# Editing an antibody Fv against toxin ParE1/3/4

The target was toxin ParE1/3/4 from Azospirillaceae: MAKVVFSPLAKEDLRQIWSYIYTENPKAADDLIDAVFHFAEKFADFPKLGRDLGDVTAGLRSFPVAKSYVVLHRVTGRVVQILRLVHGQRDFDAIFDGFKDQGPPIS

The starting Fv was: VH: QVQLQQSGGGLVQPGGSMKIFCAASGFRFKRYSIDWVRQSPEKGLEWVAEIESKWDNYETYYAESVKGRFTITRDDSKSRMSLQMNSLRAEDTGIYYCSGFLFEVVYWGQGTTVTVSS VL: DIQLTQTPLSLPVSLGDQASISCRSSQSLLDEYGNQNLHWYLQKPGQSPKLLIYKVSDLISGVPDRFSGSGSGTDFTLKISSVEAEDLGVYFCSQREDPLTFGGGTKLEIK

The two are predicted to dock like this:
Amino acid sequence: MAKVVFSPLAKEDLRQIWSYIYTENPKAADDLIDAVFHFAEKFADFPKLGRDLGDVTAGLRSFPVAKSYVVLHRVTGRVVQILRLVHGQRDFDAIFDGFKDQGPPIS
Amino acid sequence: QVQLQQSGGGLVQPGGSMKIFCAASGFRFKRYSIDWVRQSPEKGLEWVAEIESKWDNYETYYAESVKGRFTITRDDSKSRMSLQMNSLRAEDTGIYYCSGFLFEVVYWGQGTTVTVSS
Amino acid sequence: DIQLTQTPLSLPVSLGDQASISCRSSQSLLDEYGNQNLHWYLQKPGQSPKLLIYKVSDLISGVPDRFSGSGSGTDFTLKISSVEAEDLGVYFCSQREDPLTFGGGTKLEIK
């Protein structure tokens, strides 16, 4: 069974997005959490899912979740690290530059 | 209708054992960290134990006063959790609450009384 | 463990009075995201605790705007601008960083 680890930054990203959606649509907010977790489990079985960002940081990948969100992750064996969850490409680009400076956060 | 329905509890002699339960409905239990918190006149609200969700690998944590005596477990497929209490002492007497936590959402059960007395 | 010290332990009021409750933590509750992770609960007689304020100042849905929270670092305050009968009970501050802990409580009661 795959082991999924969320970084502290990814948990806060998810909280902020969840809270924003929850105000208007609690079911959709919970569905987003379930979607993120569902795909995180699949990354261990299908480690090539998503876009390879290894040219920035070894092992880094991204994968779209729902219409507007991108999960940044890394798979090492059967461990899936969820590093960030971002909204839209513009938010991705801003956070992506942070990865170049400090590398992916570890929980 | 969100509900944490507690069951179990009652009177038990010092040194005895008891298991108390909490059943969840109306929310996605598997995403929540779950705590047991007890309340007594002498100590107020006192955290007892926590079991994290699958999100945090089901890690468990215990208050120093109960380590080695209490065991928290959860069964996400049944939306249920329990606290096994062994080697009970008079100071374990109190109202035991189960509580679910995810971000700013906190749910509490109705409480169940555990009385440790001869 | 992070200790939370509340003052006063008992706060007698008349309806319509302002009430102010302090909570002091043994260490800073500021996290790396700028959040102040101090929360407030109200427990009415015979009931389980109910979350009122999240992260110092964010009122939970359905909590009246006569409630407010403030503070930073180690010193935090809950205020009720005009106490109503439904506000009576025991108030607890709480934090969950390592491990979950509660203040000793402040009983808001009628003079």

The site was mostly helical. Target F6, L14, W18, I33 and F37 offered a hydrophobic surface, accompanied by basic K11 and R15 and acidic D30, D31, D34 and E41. The heavy-chain loops covered most of it, while light-chain CDR-L1 reached target P8, L9 and E12.

Numbering is sequential along each chain. All structures and shifts in binding came from computation, not experiment.

## Heavy-chain W to D at position 55, light-chain N to K at position 35

In CDR-H2, heavy-chain W55 lay against target F6, K11 and L14; light-chain N35 grazed target E12 and R15. The mutant scored below the starting design and could not be placed reliably. A carboxylate beside hydrophobic residues, or a lysine near target R15, could have been responsible.

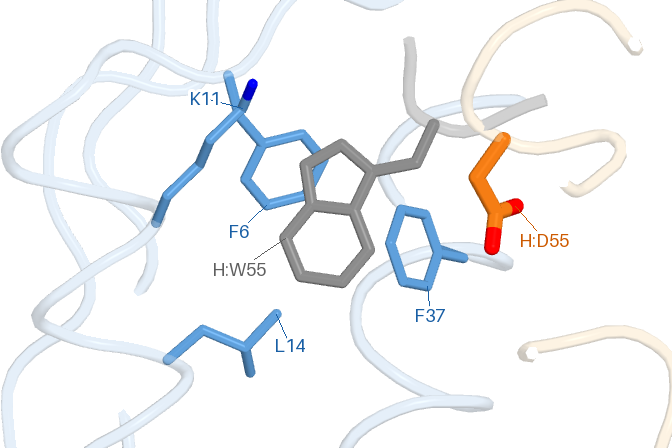
Heavy-chain W to D at position 55, with the old side chain gray, the new orange, and target F6, K11, L14 and F37 blue. The close-ups each come from a single predicted structure, whose polar contacts are dashed; the discussion ignores those that don't recur across predictions.

## Light-chain Y to F at position 33

Light-chain Y33 rested on target P8, L9 and E12, hydrogen-bonding to the backbone of the first two. Removing its hydroxyl was expected to enhance affinity, and this mutant became the current lead. Phenylalanine kept the packing without the hydrogen bonds, which perhaps had not repaid the cost of desolvating the hydroxyl.

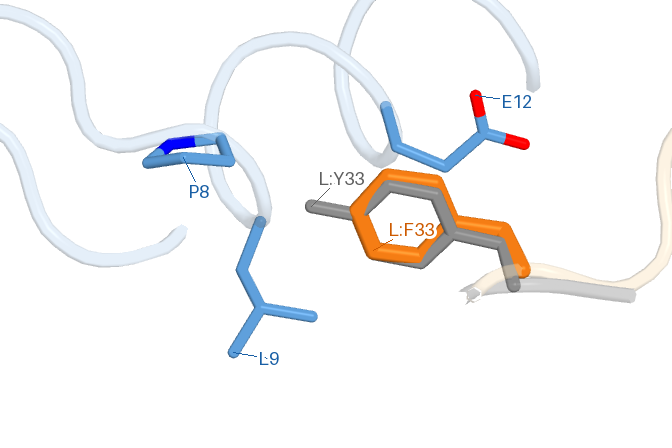
Light-chain Y to F at position 33, beside target P8, L9 and E12.

## Heavy-chain K to L at position 54

Heavy-chain K54 formed a salt bridge with target E41. With leucine, predicted affinity was about the same, so the current lead stayed. Packing against target F37 may have offset the lost charge pair.

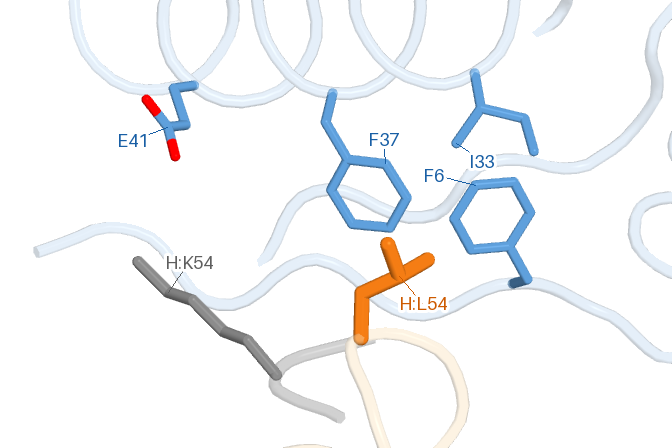
Heavy-chain K to L at position 54, near target F37 and E41.

## Heavy-chain F to Y at position 103, light-chain Y to T at position 54

Heavy-chain F103, in CDR-H3, contacted target L14, R15, W18 and I33; light-chain framework Y54 brushed target R15. The pair was computed to be unfavorable. The new tyrosine lost target L14 and I33, threonine made no lasting contact, and the salt bridge from heavy-chain D56 to target K11 disappeared. Despite polar gains elsewhere, the hydroxyl may have suited this hydrophobic patch poorly.

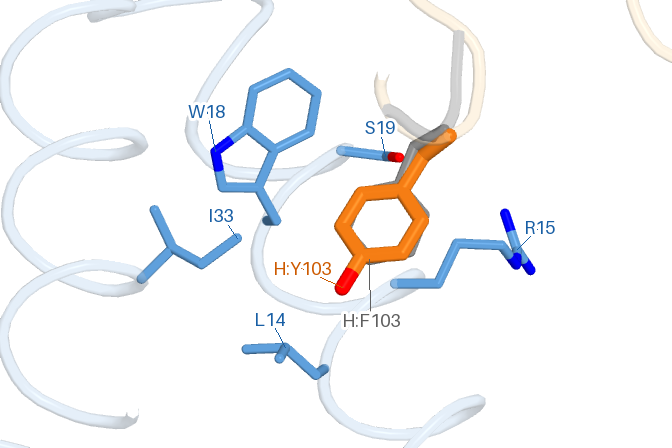
Heavy-chain F to Y at position 103, with target L14, R15, W18 and I33.

## Heavy-chain R to W at position 31, light-chain F to S at position 33

In CDR-H1, heavy-chain R31 lay along target I33 and F37 and paired with D34. Light-chain F33 covered target P8, L9 and E12. Predicted affinity was lower. Tryptophan kept the packing but traded the salt bridge for a hydrogen bond, while serine scarcely reached target L9. Either loss could have mattered.

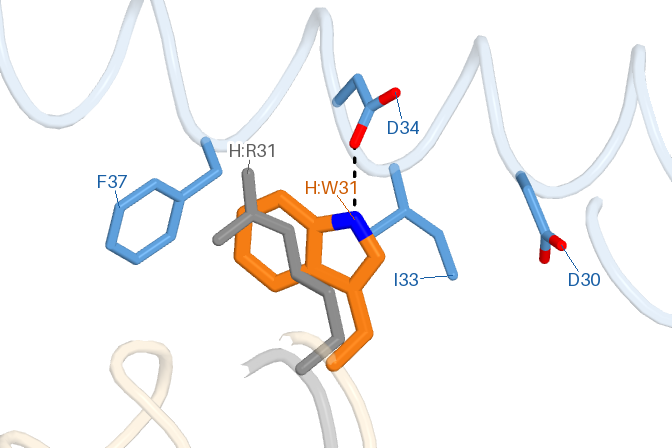
Heavy-chain R to W at position 31, with target I33, D34 and F37.

## Heavy-chain K to N at position 54 and N to D at position 57

Heavy-chain K54 paired with target E41, and heavy-chain N57 skimmed target K3 and V4. The mutant scored about level with the current lead and was not kept. The new asparagine met target F37 and the aspartate had no steady partner, again suggesting a dispensable salt bridge.

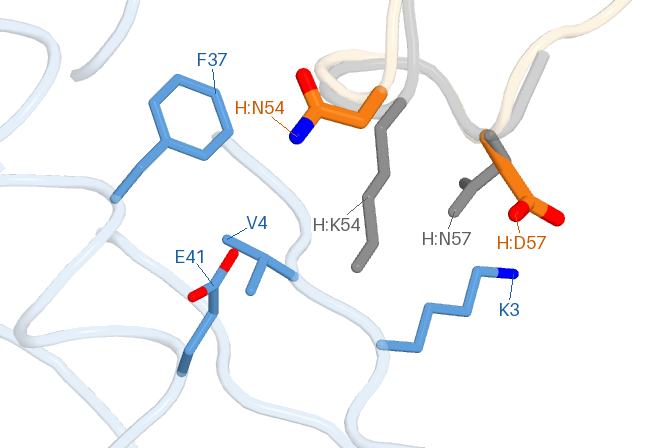
Heavy-chain K to N at position 54 and N to D at position 57, near target K3, V4, F37 and E41.

## Heavy-chain V to L at position 105, light-chain Y to E at position 54

Heavy-chain V105 sat against target W18 and Y22, while light-chain Y54 only just reached target R15. The edits were computed to be roughly neutral and were left behind. Leucine touched the same two rings, apparently adding little, and glutamate found no stable contact.

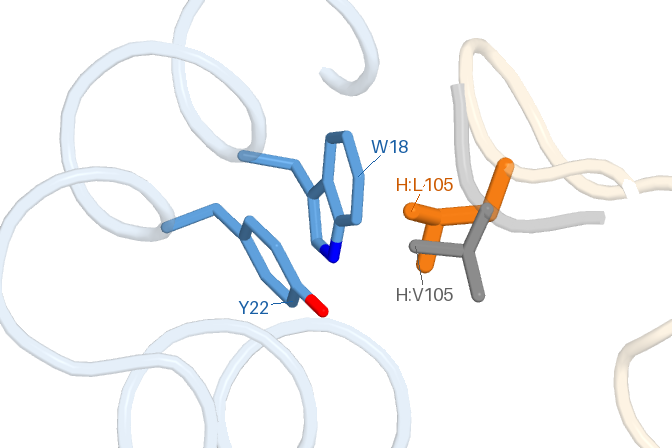
Heavy-chain V to L at position 105, beside target W18 and Y22.

## Heavy-chain V to A at position 105

This edit shortened the valine facing target W18 and Y22. Predicted affinity hardly moved, and the current lead stood. Alanine still reached both rings, and heavy-chain E104 and Y107 gained contacts with target Y22, so valine's bulk seemed unnecessary.

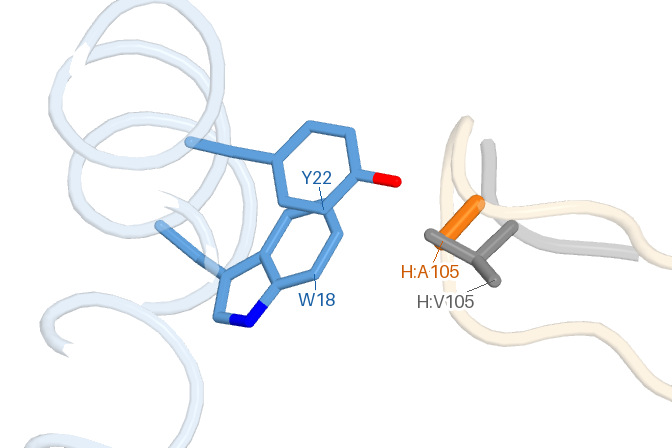
Heavy-chain V to A at position 105, beside target W18 and Y22.

## Heavy-chain D to N at position 56 and F to L at position 103

Heavy-chain D56 paired with target K11, and heavy-chain F103 nestled among target L14, R15, W18 and I33. The mutant was predicted to bind much more weakly. No dependable binding geometry emerged; losing the charge, the flat ring or both may have been costly.

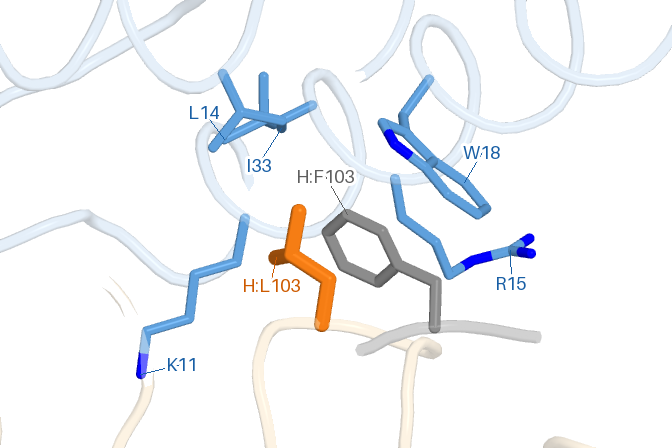
Heavy-chain F to L at position 103, with target L14, R15, W18 and I33.

## Heavy-chain F to L at position 103, light-chain K to S at position 55

Here the same ring was removed along with light-chain K55, which leaned on target R15 despite their like charges. Predicted affinity was far lower, and the complex was uncertain. Two large losses sharing the leucine cast suspicion on it, although neither isolated it.

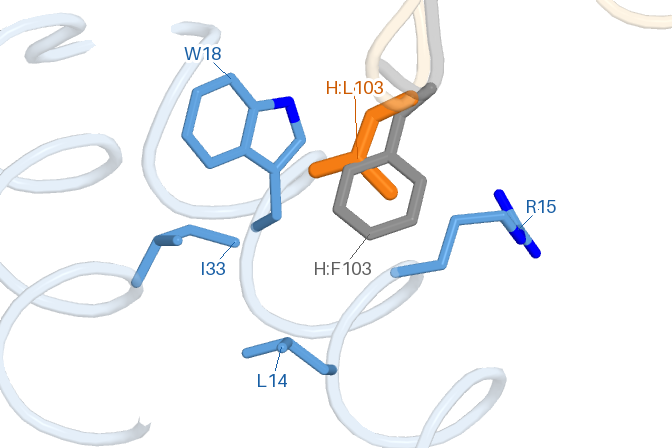
Heavy-chain F to L at position 103, laid onto the earlier design's pose, with target L14, R15, W18 and I33.

## Heavy-chain W to M at position 55, light-chain E to Q at position 32

In the current lead, heavy-chain W55 touched target F6 and L14, and light-chain E32 grazed target P8. The mutant was predicted to bind more tightly, and both edits were carried forward. Methionine reached target F6, K11, L14 and F37, while glutamine stayed peripheral. A flexible hydrophobic side chain may have fitted better, though removing the light-chain charge could also have helped.

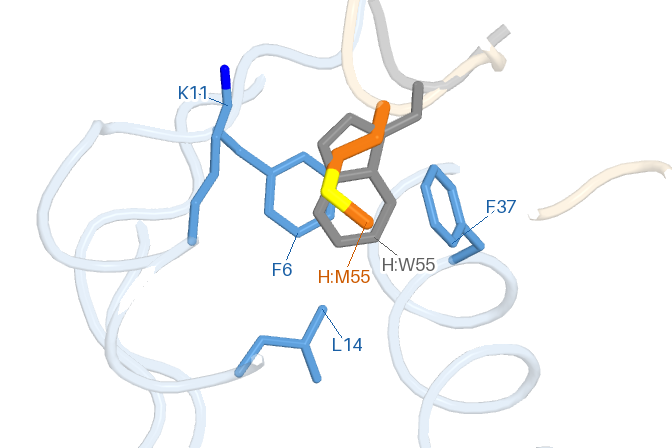
Heavy-chain W to M at position 55, among target F6, K11, L14 and F37.

## Heavy-chain R to K at position 28, light-chain F to M at position 33

Although close to target K27, heavy-chain R28 bridged to target D30, D31 and D34 and hydrogen-bonded to the D30 backbone. Light-chain F33 lay over target P8, L9 and E12. The edits were expected to reduce affinity sharply. Methionine retained those partners, but lysine held only target D34, and several contacts elsewhere vanished. Arginine's broad guanidinium probably served the acidic cluster better than a single amine.

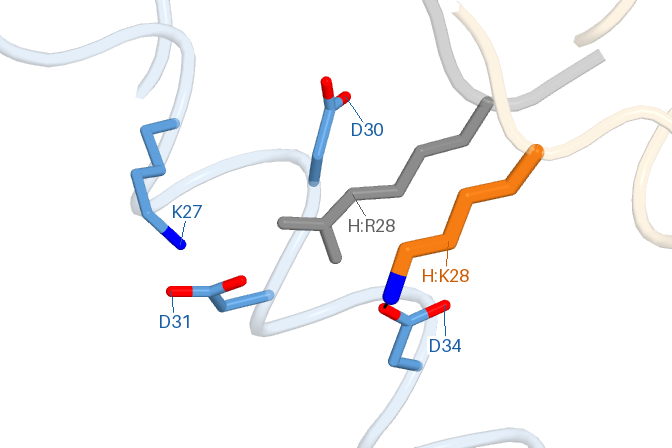
Heavy-chain R to K at position 28, near target K27, D30, D31 and D34.

## Heavy-chain R to H at position 28 and D to A at position 56

Heavy-chain R28 engaged those three target aspartates, and heavy-chain D56 engaged target K11. This mutant scored far below the current lead, with no trustworthy placement. A shorter, mostly neutral histidine and an alanine would presumably forfeit salt bridges at both sites.

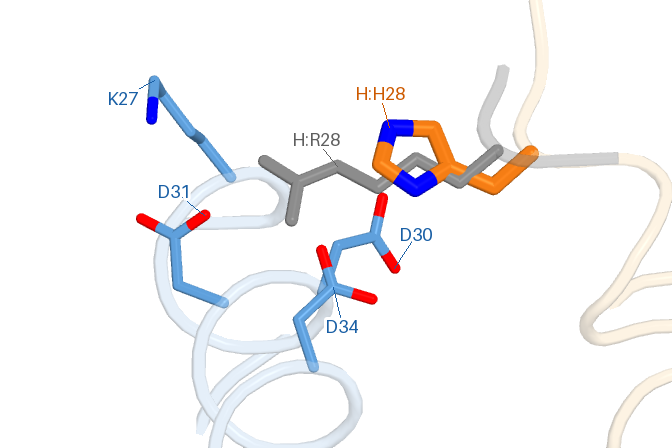
Heavy-chain R to H at position 28, near target K27, D30, D31 and D34.

## Heavy-chain E to D at position 104 and Y to R at position 107

Heavy-chain E104 hydrogen-bonded to target S19, and heavy-chain Y107 brushed target Y22. Predicted affinity was essentially unchanged, and neither edit was kept. Aspartate held target S19 and added a salt bridge to R15, while arginine hydrogen-bonded to target Y22. Packing lost elsewhere, against target L14 and I33, may have cancelled these gains.

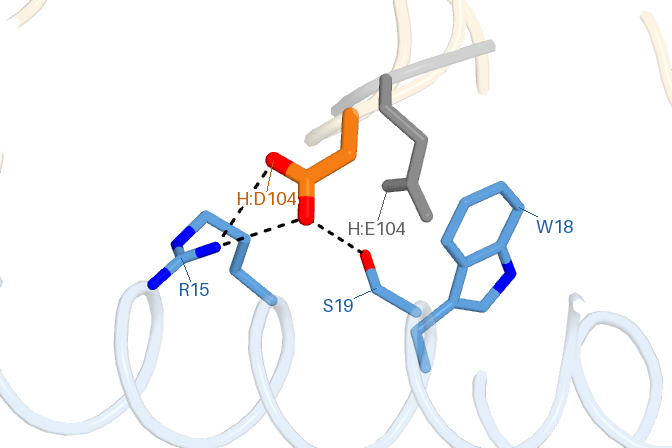
Heavy-chain E to D at position 104, with target R15, W18 and S19.

## Heavy-chain F to D at position 103 and V to Y at position 105

Heavy-chain F103 contacted target L14, R15 and W18; heavy-chain V105 met target W18 and Y22. The combination was computed to be strongly unfavorable. Its contacts could not be assigned, but burying a charge and crowding the target's rings were both plausible causes.

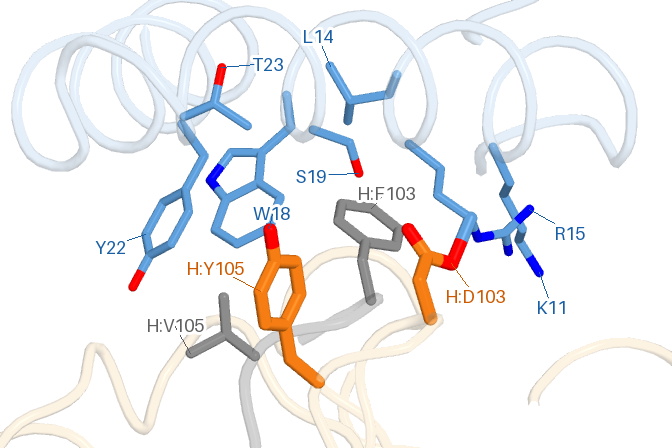
Heavy-chain F to D at position 103 and V to Y at position 105, with target L14, R15, W18 and Y22.

## Heavy-chain R to N at position 31, light-chain N to L at position 35

Heavy-chain R31 spanned target I33, D34 and F37, and light-chain N35 hydrogen-bonded to target E12 and R15 in the current lead. Weaker binding was predicted. The new asparagine retained only target I33, and leucine merely skimmed target E12. Heavy-chain K30 picked up target D34, apparently without making up for the lost reach and hydrogen bonds.

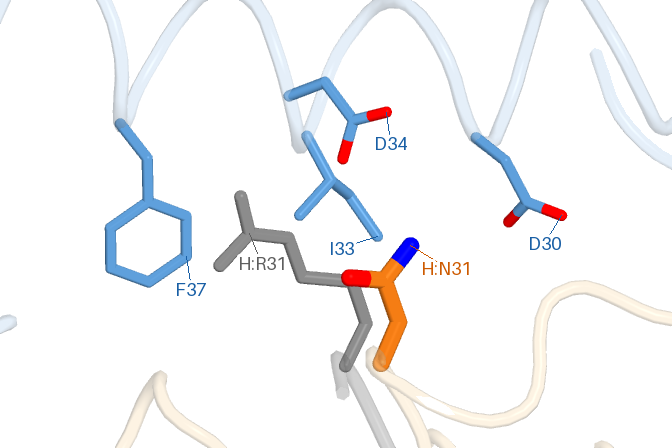
Heavy-chain R to N at position 31, with target I33, D34 and F37.

## Heavy-chain D to E at position 56 and F to M at position 103

Heavy-chain D56 paired with target K11, while heavy-chain F103 rested against target L14, R15 and W18. The mutant scored below the current lead. Both replacements kept those partners, and methionine added target I33, so their own contacts did not explain the result. Neighboring heavy-chain M55 and L102 did lose some packing.

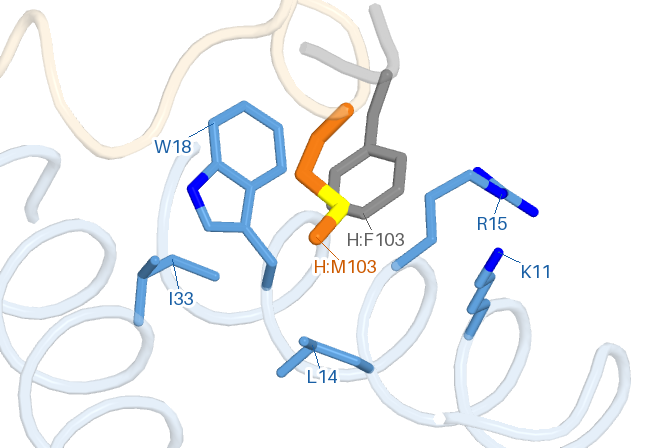
Heavy-chain F to M at position 103, with target L14, R15, W18 and I33.

## Heavy-chain R to K at position 31 and V to F at position 105

Heavy-chain R31 touched target I33 and F37 and bridged to D34; heavy-chain V105 faced target W18 and Y22. The pair was expected to reduce affinity greatly, and gave no reliable complex. Phenylalanine may have been too bulky, or lysine an inadequate stand-in for arginine.

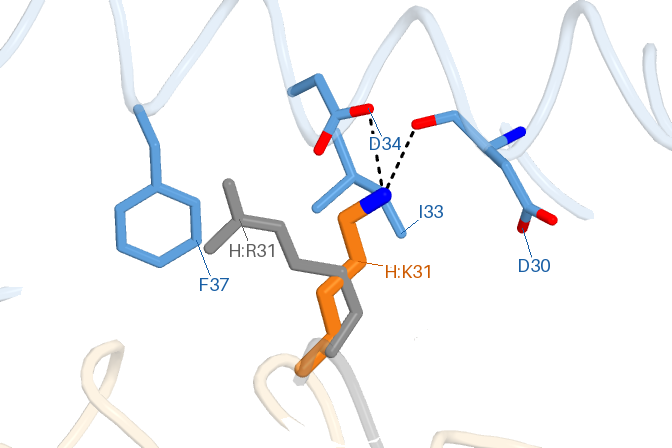
Heavy-chain R to K at position 31, with target I33, D34 and F37.

## The final design and what the predictions favored

The best design overall was: VH: QVQLQQSGGGLVQPGGSMKIFCAASGFRFKRYSIDWVRQSPEKGLEWVAEIESKMDNYETYYAESVKGRFTITRDDSKSRMSLQMNSLRAEDTGIYYCSGFLFEVVYWGQGTTVTVSS VL: DIQLTQTPLSLPVSLGDQASISCRSSQSLLDQFGNQNLHWYLQKPGQSPKLLIYKVSDLISGVPDRFSGSGSGTDFTLKISSVEAEDLGVYFCSQREDPLTFGGGTKLEIK

It combined light-chain Y to F at position 33, light-chain E to Q at position 32 and heavy-chain W to M at position 55. Its predicted affinity was far higher than the starting design's, and its interface was confidently modelled.

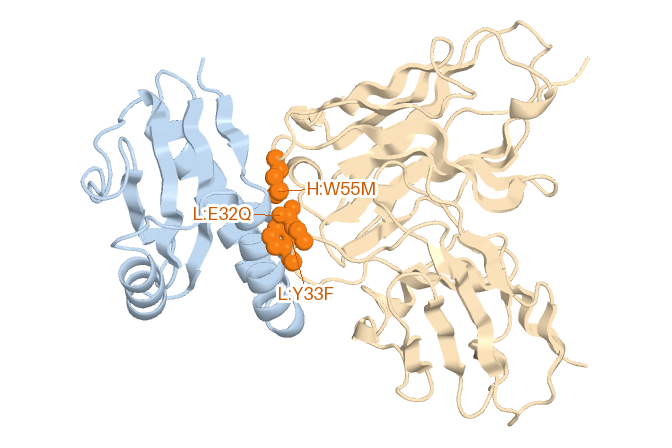
The final complex, with the target pale blue, the binder pale orange and side chains differing from the start as orange spheres.

The predictions favored hydrophobic side chains of suitable shape: heavy-chain M55 against target F6, L14 and F37, heavy-chain L102 and F103 around target W18, and light-chain F33 over target P8 and L9. Around these, they favored heavy-chain R28 and R31 facing the target's aspartates, heavy-chain D56 facing target K11, and light-chain N35 hydrogen-bonding to target E12 and R15.

Heavy-chain positions 54, 57, 104 and 107 tolerated the edits tried, and 105 accepted alanine or leucine. Although the evidence came from paired edits, the predictions argued against replacing either arginine or heavy-chain F103, even conservatively, putting carboxylates on the hydrophobic surface, or placing an aromatic ring at heavy-chain position 105.